Our target was a DUF3247 domain-containing protein from Rhodanobacteraceae, possibly just one domain of it. The site lay across several strands and the loops beside them, and the binder was an antibody Fv.

The target sequence: MSKQAPRICTTDADVGRLETLISQLPAHGRVVLSLRNGTTYTGVVKVRASTQVFRDPQGEEGINAVITLESPAAPHGAWNLWLDQVEHVEHLDSGLGGEN

The starting design: VH: QVQLQQSGPGLVKPSQTLSLTCTVAGGSISSGDYSWSWIRQPAGKGLEWIGRIHYDGSTDYNPSLKSRVTISVDTSKNQFSLRLSSVTAEDTAVYYCARLGGGYGNPLQGFDVWGKGTTVTVSS VL: AIRMTQSPSSLSASVGDRVTITCQASQDTLGALNWYQQKPGKAPKLLIYVANRLHTGVPSRFSGSGFGTDFTFTISSLQPEDIATYYCQQTWYLPFTFGQGTKLEIK

Predicted structure:
């Protein structure tokens, strides 16, 4: 039984990019994710994402992953994001808010 | 260019319900890109966040006011509204509607668009 | 609720001076710290978000820095039009909370 996703990755390059993003998103990591559409999401990684098999709306099988970011101000306390849409990961640390 | 247009009465009697409406011009509530808040400021004092609403009607309220506040949305009129029940003189303030940037996705952009404010006086 | 404490409550400075205002949160806001300018009779205006990012159209003399619980807002060279009250605000935890404000006047 296949889970559904709005989009899937089918090439080795695209799947490899998902795995690279996952490696940047350890559980409990404090991050800002920038999406391809220019929006950003801030939160704490709940659990490390993993790639899974999904079907897209056309019934084609491929790979994607969901990341959950905990954020108290988010609706229902968390953001759930598809990693194929993530452009950039910024890690927050004790030095955030430096001079610029 | 998005603007927030406020309407509602400026004088309310004690124990009555304060009712204000904010109309979004130049943008759309139904898009889901933003959340919509009410914020108040007593004369000469600081700002207090009252609560927010999303396009789908989901709300969050300041616990200090939760028992008395209702925020609602009418996406067909591109409006959201505040009702504050059982008002007292302590509810006298300027009331602002404001937009929080980034819709569901970006709570970190701050309140980037504000209404001009409605001065509400609670007096007999 | 997260308490936001600004210092000083008021200050006077001359045109051209460097002005610094601080804001302390009662707990870590993970960088979700904004600064607003409010002139008399007007709604607040967003200047800085995420501690150090300038909102569109805001002059570069305004800046912010800080992390954790301690944040700083700076005007590098004070201008006459900068007379206002300045507020910090956190948007990480509900309810969203503001500092008590800092009133800035020109000598």
């Amino acid at each position: 039984m296949s889970k559904q996703a709005p989009r899937i990755c089918t090439t080795d390059a695209d799947v490899g990019r998902l795995e690279t993003l996952i490696s940047q998103l350890p559980a409990h990591g404090r991050v800002v994710l920038s999406l391809r559409n220019g929006t950003t999401y801030t939160g704490v990684v709940k659990v490390r994402a993993s790639t899974q098999v999904f079907r897209d709306p056309q019934g084609e099988e491929g790979i994607n992953a969901v990341i959950t970011l905990e954020s108290p101000a988010a609706p229902h306390g968390a953001w759930n994001l598809w990693l194929d849409q993530v452009e950039h990961v910024e890690h927050l640390d004790s030095g955030l808010g430096g001079e610029n | 260019q998005v603007q927030l247009q406020q309407s509602g009465p400026g004088l309310v009697k004690p124990s009555q319900t304060l009712s204000l409406t904010c109309t979004v011009a130049g943008g759309s509530i139904s898009s889901g890109d933003y959340s919509w808040s009410w914020i108040r400021q007593p004369a000469g004092k600081g700002l207090e966040w009252i609560g927010r609403i999303h396009y789908d009607g989901s709300t969050d309220y300041n616990p200090s006011l939760k028992s008395r506040v209702t925020i609602s949305v009418d996406t067909s009129k591109n409006q959201f509204s505040l009702r504050l029940s059982s008002v007292t003189a302590e509810d006298t303030a300027v009331y602002y509607c404001a937009r929080l940037g980034g819709g569901y996705g970006n709570p970190l952009q701050g309140f980037d668009v504000w209404g001009k404010g409605t001065t509400v006086t609670v007096s007999s | 609720a997260i308490r936001m404490t600004q210092s000083p409550s008021s200050l006077s400075a001359s045109v051209g001076d460097r002005v610094t205002i601080t804001c302390q949160a009662s707990q870590d806001t993970l960088g979700a710290l904004n600064w607003y300018q409010q002139k008399p009779g007007k709604a607040p205006k967003l200047l800085i978000y995420v501690a150090n990012r300038l909102h569109t159209g805001v002059p570069s003399r305004f800046s912010g820095s800080g992390f954790g619980t301690d944040f700083t807002f700076t005007i590098s060279s004070l201008q006459p039009e900068d007379i206002a009250t300045y507020y910090c605000q956190q948007t990480w935890y509900l309810p969203f909370t503001f500092g008590q404000g800092t009133k800035l006047e020109i000598k």

All structures, and the direction of every binding change, were computed predictions that no measurement confirmed. I'll mark heavy-chain residues H: and light-chain residues L:, leaving target residues unprefixed. Numbering runs sequentially along each chain. Each variant was built on the best design so far, the current lead, and compared with it.

## Variant 1: H:Y104->N

We began in CDR-H3, where H:Y104 rested against P75. For the H:Y104->N variant, binding was expected to be far weaker than the starting design's. No reliable placement on the target emerged. Aromatic rings stack well on proline, and a small amide probably could not replace that surface.

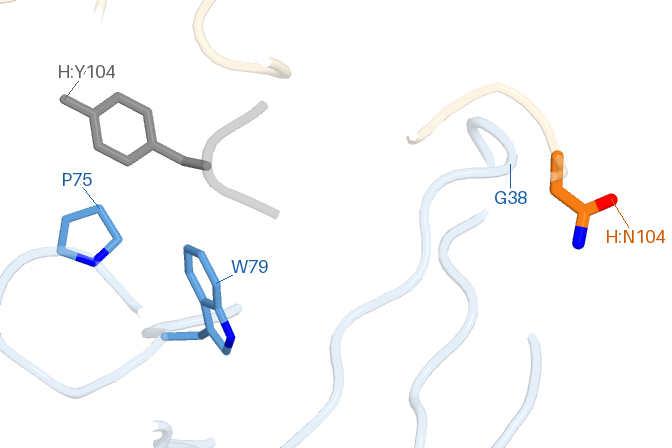
H:Y104->N, overlaid on the earlier pose near G38, P75 and W79, with the old side chain gray, the new one orange and target residues blue. Dashes in these pictures mark polar contacts in a single prediction; the text follows the consensus of the predictions, so the two can differ.

## Variant 2: H:P107->W

In the same loop, H:P107 lay against W79. Variant H:P107->W was predicted to be sharply affinity-lowering. The arrangement of the complex became uncertain. Tryptophan may have been too bulky, or the loop may have needed proline's rigidity.

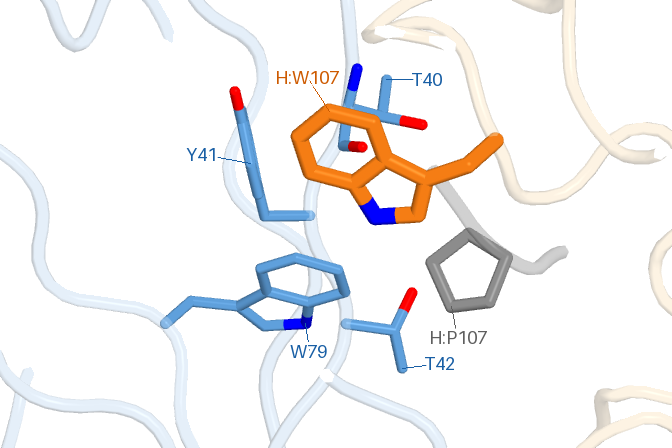
H:P107->W, overlaid on the earlier pose beside T40, Y41, T42 and W79.

## Variant 3: H:R52->Q + L:L94->Q

Both residues met A73: H:R52 in CDR-H2 hydrogen-bonded to its backbone, and L:L94 in CDR-L3 leaned on it. Here the two glutamines greatly lowered predicted binding. There was no trustworthy complex to inspect. The hold on A73 plausibly suffered, but I couldn't blame either swap alone.

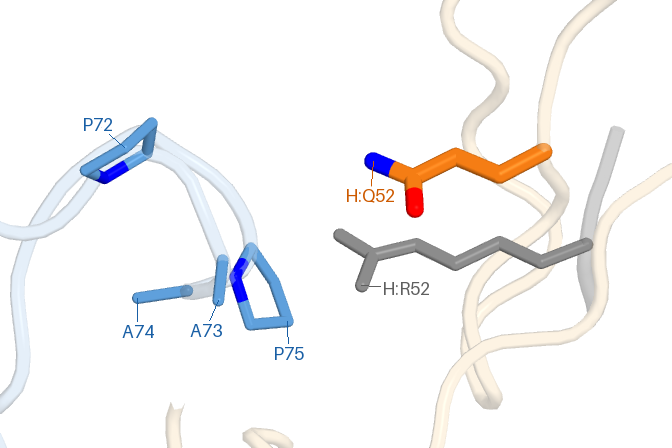
H:R52->Q beside the target loop from P72 to P75.

## Variant 4: L:L94->R

This time L:L94, the leucine against A73, changed by itself. Modelled binding under L:L94->R was severely impaired. The antibody found no convincing position, perhaps because a long, charged side chain was a poor partner for alanine's methyl group.

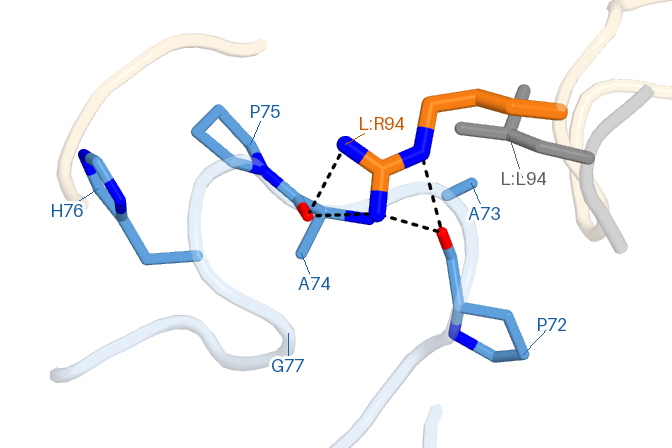
L:L94->R beside the target loop from P72 to G77.

## Variant 5: H:H54->F + H:N106->T

H:H54 in CDR-H2 touched P75, while H:N106 in CDR-H3 had no steady partner. The computed outcome for the pair, relative to the current lead, was a gain, and both swaps were carried forward.

H:F54 stayed on P75, and H:T106 grazed Y41 and W79. Elsewhere, H:L108 picked up A73, and the framework residue L:F67 reached L92. A less polar ring may have suited the proline better, though neither swap was tested separately.

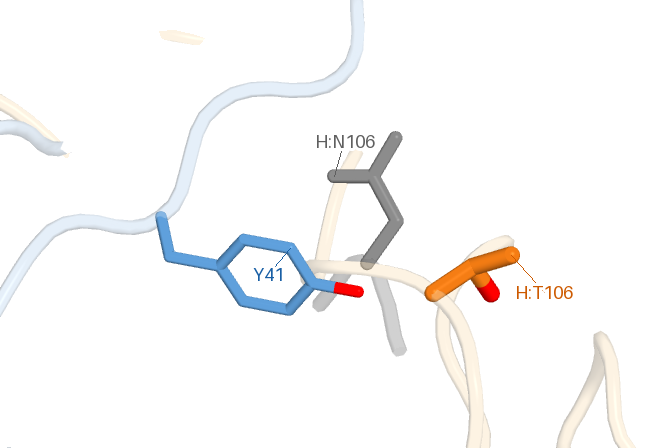
H:N106->T near Y41, with the old binder overlaid on the new pose.

## Variant 6: L:L94->I

Next, L:L94, still against A73, became its isomer isoleucine. As I read the prediction, L:L94->I was a loss for binding. The new residue also touched A73, so the contacts alone didn't explain it. Together with the arginine result, this suggested that leucine's shape mattered as well as its nonpolar character.

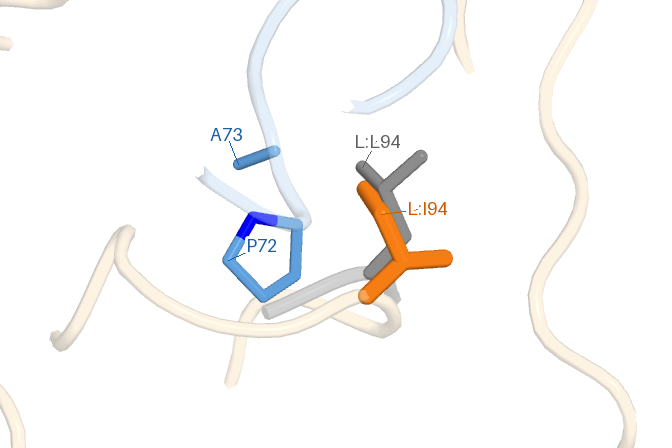
L:L94->I next to P72 and A73.

## Variant 7: L:G31->I

L:G31 in CDR-L1 made no consistent contact with the target. For the L:G31->I variant, binding was expected to be stronger than the current lead's, and the swap was kept.

The isoleucine settled against V32, T42 and L92, while its neighbour L:L30 added contacts with G43 and L92. The likely benefit was covering a largely nonpolar patch that glycine, with no side chain, could not reach.

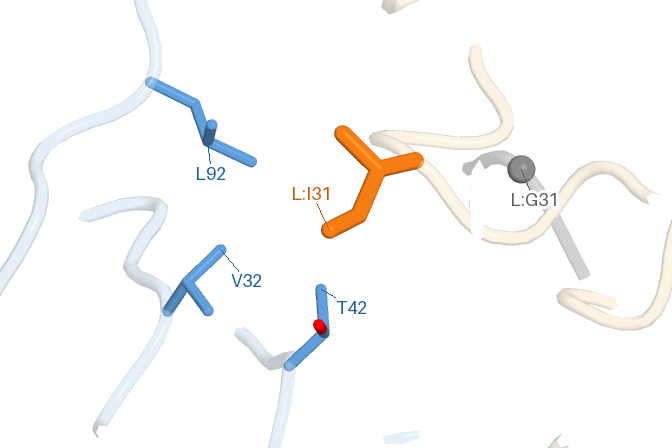
L:G31->I with V32, T42 and L92.

## Variant 8: H:G103->D + H:P107->A

Back in CDR-H3, H:G103 skimmed P75 and W79, and H:P107 by now lay along T39, T40 and Y41. This variant was predicted to be affinity-lowering.

H:D103 found no lasting partner, and H:A107 kept only Y41. Although H:L108 gained W79, H:Y104 came off P75 and H76, and H:G105 lost its backbone hydrogen bond to Y41. Glycine and proline both shape a backbone, so either swap could have rearranged the loop.

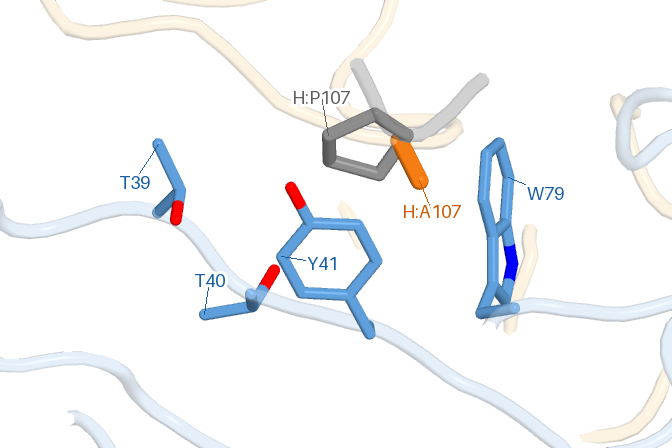
H:P107->A with T39, T40, Y41 and W79.

## Variant 9: L:A32->M

L:A32 in CDR-L1 had no regular contact across the interface. Here L:A32->M raised predicted binding, and the variant became the current lead. Methionine reached T42, its long, flexible side chain presumably filling space that alanine had left open.

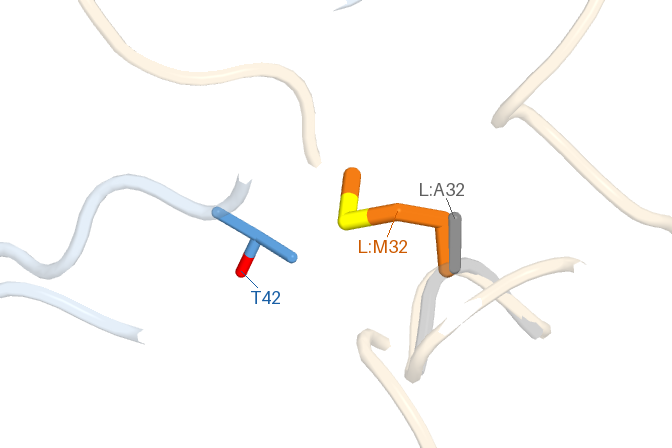
L:A32->M beside T42.

## Variant 10: H:R52->Y + H:T106->E

H:R52 still hydrogen-bonded to the A73 backbone, and H:T106 brushed Y41 and W79. Computed binding under these two swaps was badly impaired.

Yet H:Y52 also bonded to that backbone, and H:E106 lightly touched T39, Y41 and W79, so the contacts offered no clear explanation. Removing a positive charge or placing a negative one at the interface might have been costly, but the pair couldn't tell us which.

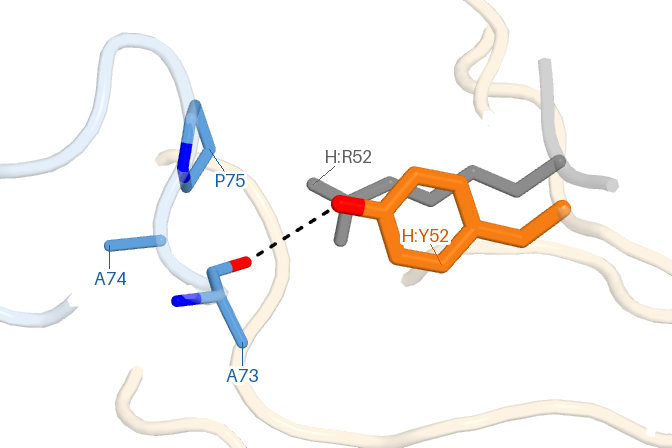
H:R52->Y near A73, A74 and P75.

## Variant 11: L:L30->R

L:L30 in CDR-L1 sat among R30, T42, G43 and L92. The predicted outcome for L:L30->R, against the current lead, was a heavy loss. No dependable binding geometry remained. Arginine probably disturbed the nonpolar packing while bringing a positive charge up against the target's own R30.

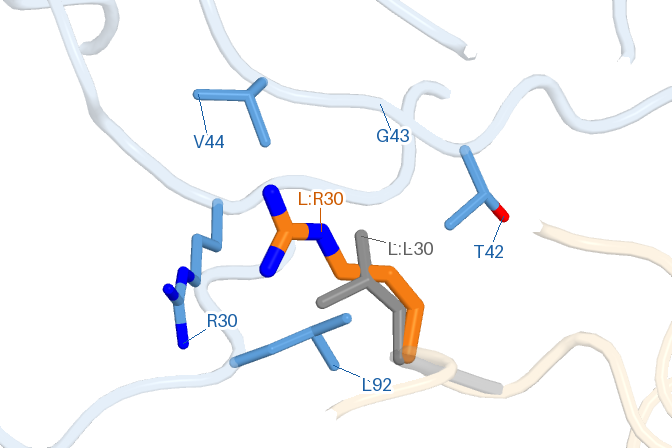
L:L30->R, overlaid on the earlier pose among R30, T42, G43, V44 and L92.

## Variant 12: L:T91->D

L:T91 in CDR-L3 made only glancing contact with A73. The way I saw it, L:T91->D was a non-event for modelled binding, and the current lead stood. Aspartate touched A73 just as faintly, suggesting that this side chain contributed little directly.

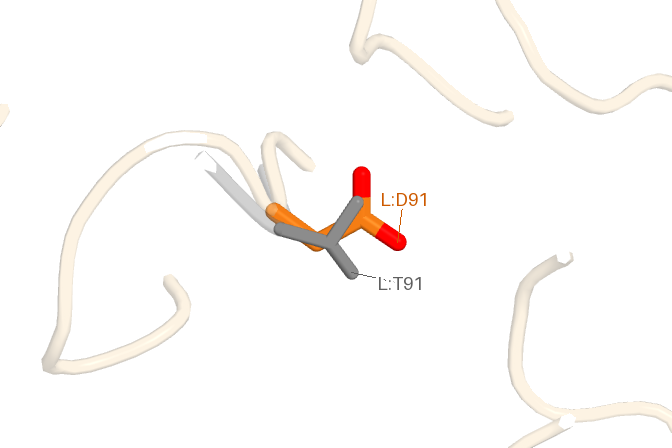
L:T91->D, with no target residue near enough to be drawn.

## Variant 13: L:R53->N

L:R53 in CDR-L2 lay against T40 and hydrogen-bonded to it. For the L:R53->N variant, binding was expected to be on par with the current lead's, so arginine stayed.

Asparagine held neither contact. The hydrogen bond may have been worth little, as often happens when water can satisfy the same groups.

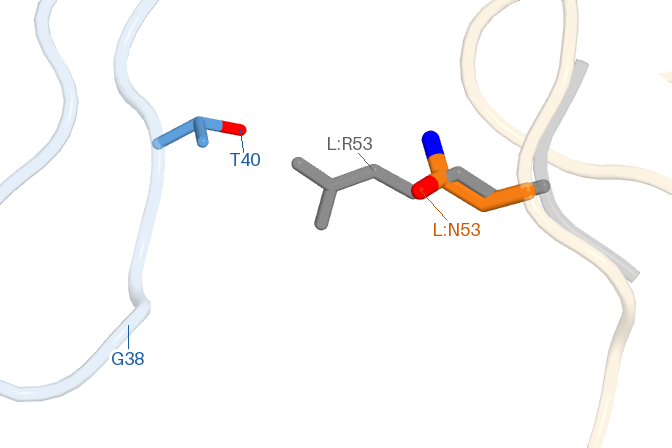
L:R53->N near G38 and T40.

## Variant 14: H:L108->M + L:Y93->I

H:L108 in CDR-H3 touched A73, and L:Y93 in CDR-L3 touched P72. This variant was predicted to be affinity-preserving and was not adopted.

H:M108 only grazed A73 and W79, L:I93 kept P72, and L:F67 gained S94. Both positions seemed to accept other hydrophobic side chains, although opposing effects could have cancelled.

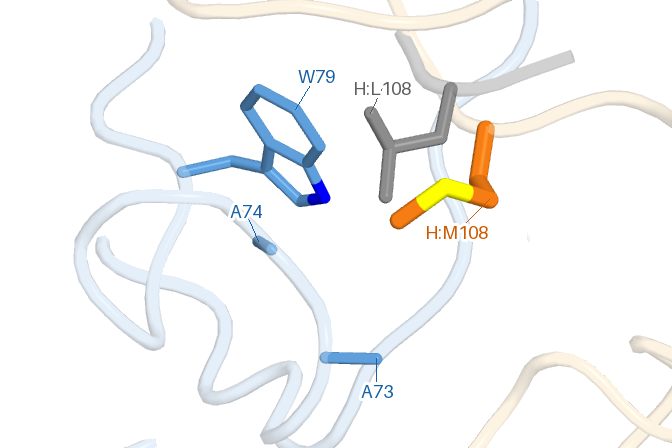
H:L108->M with A73, A74 and W79.

## Variant 15: L:F96->V

L:F96 was another CDR-L3 residue against A73. Here L:F96->V kept computed binding steady, leaving the current lead in place. The smaller valine no longer held that contact, so I inferred that the ring was a minor part of the grip on A73.

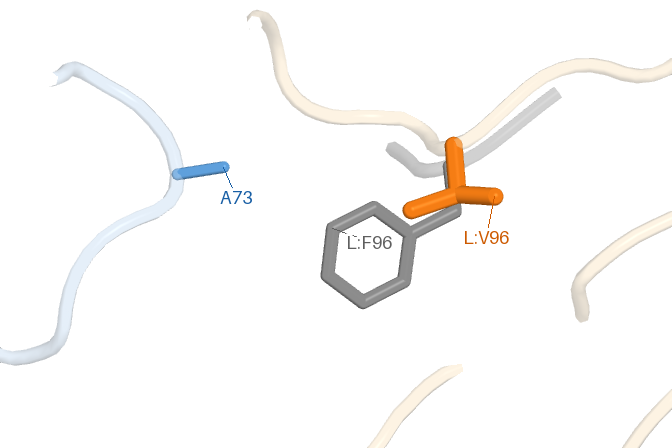
L:F96->V near A73.

## Variant 16: H:Y104->F + H:T106->V

H:Y104 covered P75 and H76, while H:T106 just reached Y41 and W79. Predicted binding under these swaps was preserved, and neither was carried forward.

H:F104 retained both partners, and H:V106 brushed only W79. Both hydroxyl groups appeared dispensable. Set beside H:Y104->N, this pointed to the ring as the useful part of the tyrosine.

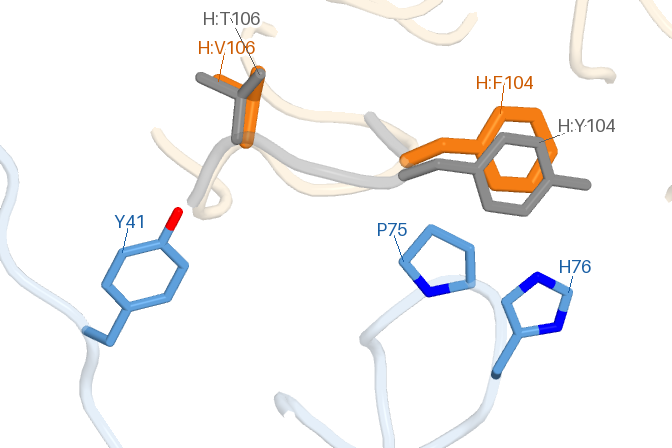
H:Y104->F + H:T106->V with Y41, P75 and H76.

## The resulting design

The best design was variant 9, carrying H:H54->F + H:N106->T + L:G31->I + L:A32->M. It was predicted to bind far better than the starting design, with a confidently modelled interface.

Its sequence: VH: QVQLQQSGPGLVKPSQTLSLTCTVAGGSISSGDYSWSWIRQPAGKGLEWIGRIFYDGSTDYNPSLKSRVTISVDTSKNQFSLRLSSVTAEDTAVYYCARLGGGYGTPLQGFDVWGKGTTVTVSS VL: AIRMTQSPSSLSASVGDRVTITCQASQDTLIMLNWYQQKPGKAPKLLIYVANRLHTGVPSRFSGSGFGTDFTFTISSLQPEDIATYYCQQTWYLPFTFGQGTKLEIK

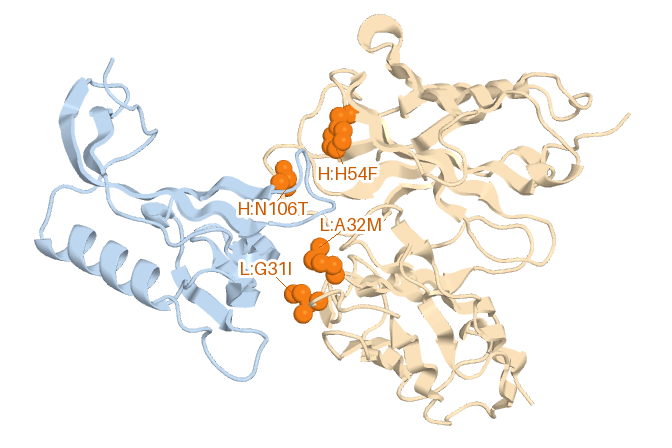
The whole final complex, with the target pale blue, the binder pale orange and the side chains changed from the start as orange spheres.

So what did this target want from a binder? Over its strands, the predictions favored nonpolar coverage around V32, T42 and nearby L92: leucine at L:30, and larger hydrophobic side chains at L:31 and L:32. They also favored a CDR-H3 that kept H:G103 and H:P107, with the proline lying along T39 to Y41.

On the loop from P72 to H76, they favored aromatic rings at H:54 and H:104 against P75, and leucine at L:94 against A73. The case for H:F54, like those for H:T106 and for keeping H:R52 and H:G103, rested on paired swaps. L:W92 spanned strand and loop, and L:D28 formed a salt bridge with R30, but neither was varied. There appeared to be more freedom at L:53, L:91, L:93, L:96 and H:108.

The predictions argued against arginine at L:30 or L:94, even isoleucine at L:94, a small polar residue at H:104, and tryptophan at H:107. Overall, they favored preserving the fit around the target's loop while extending hydrophobic contact across its strands.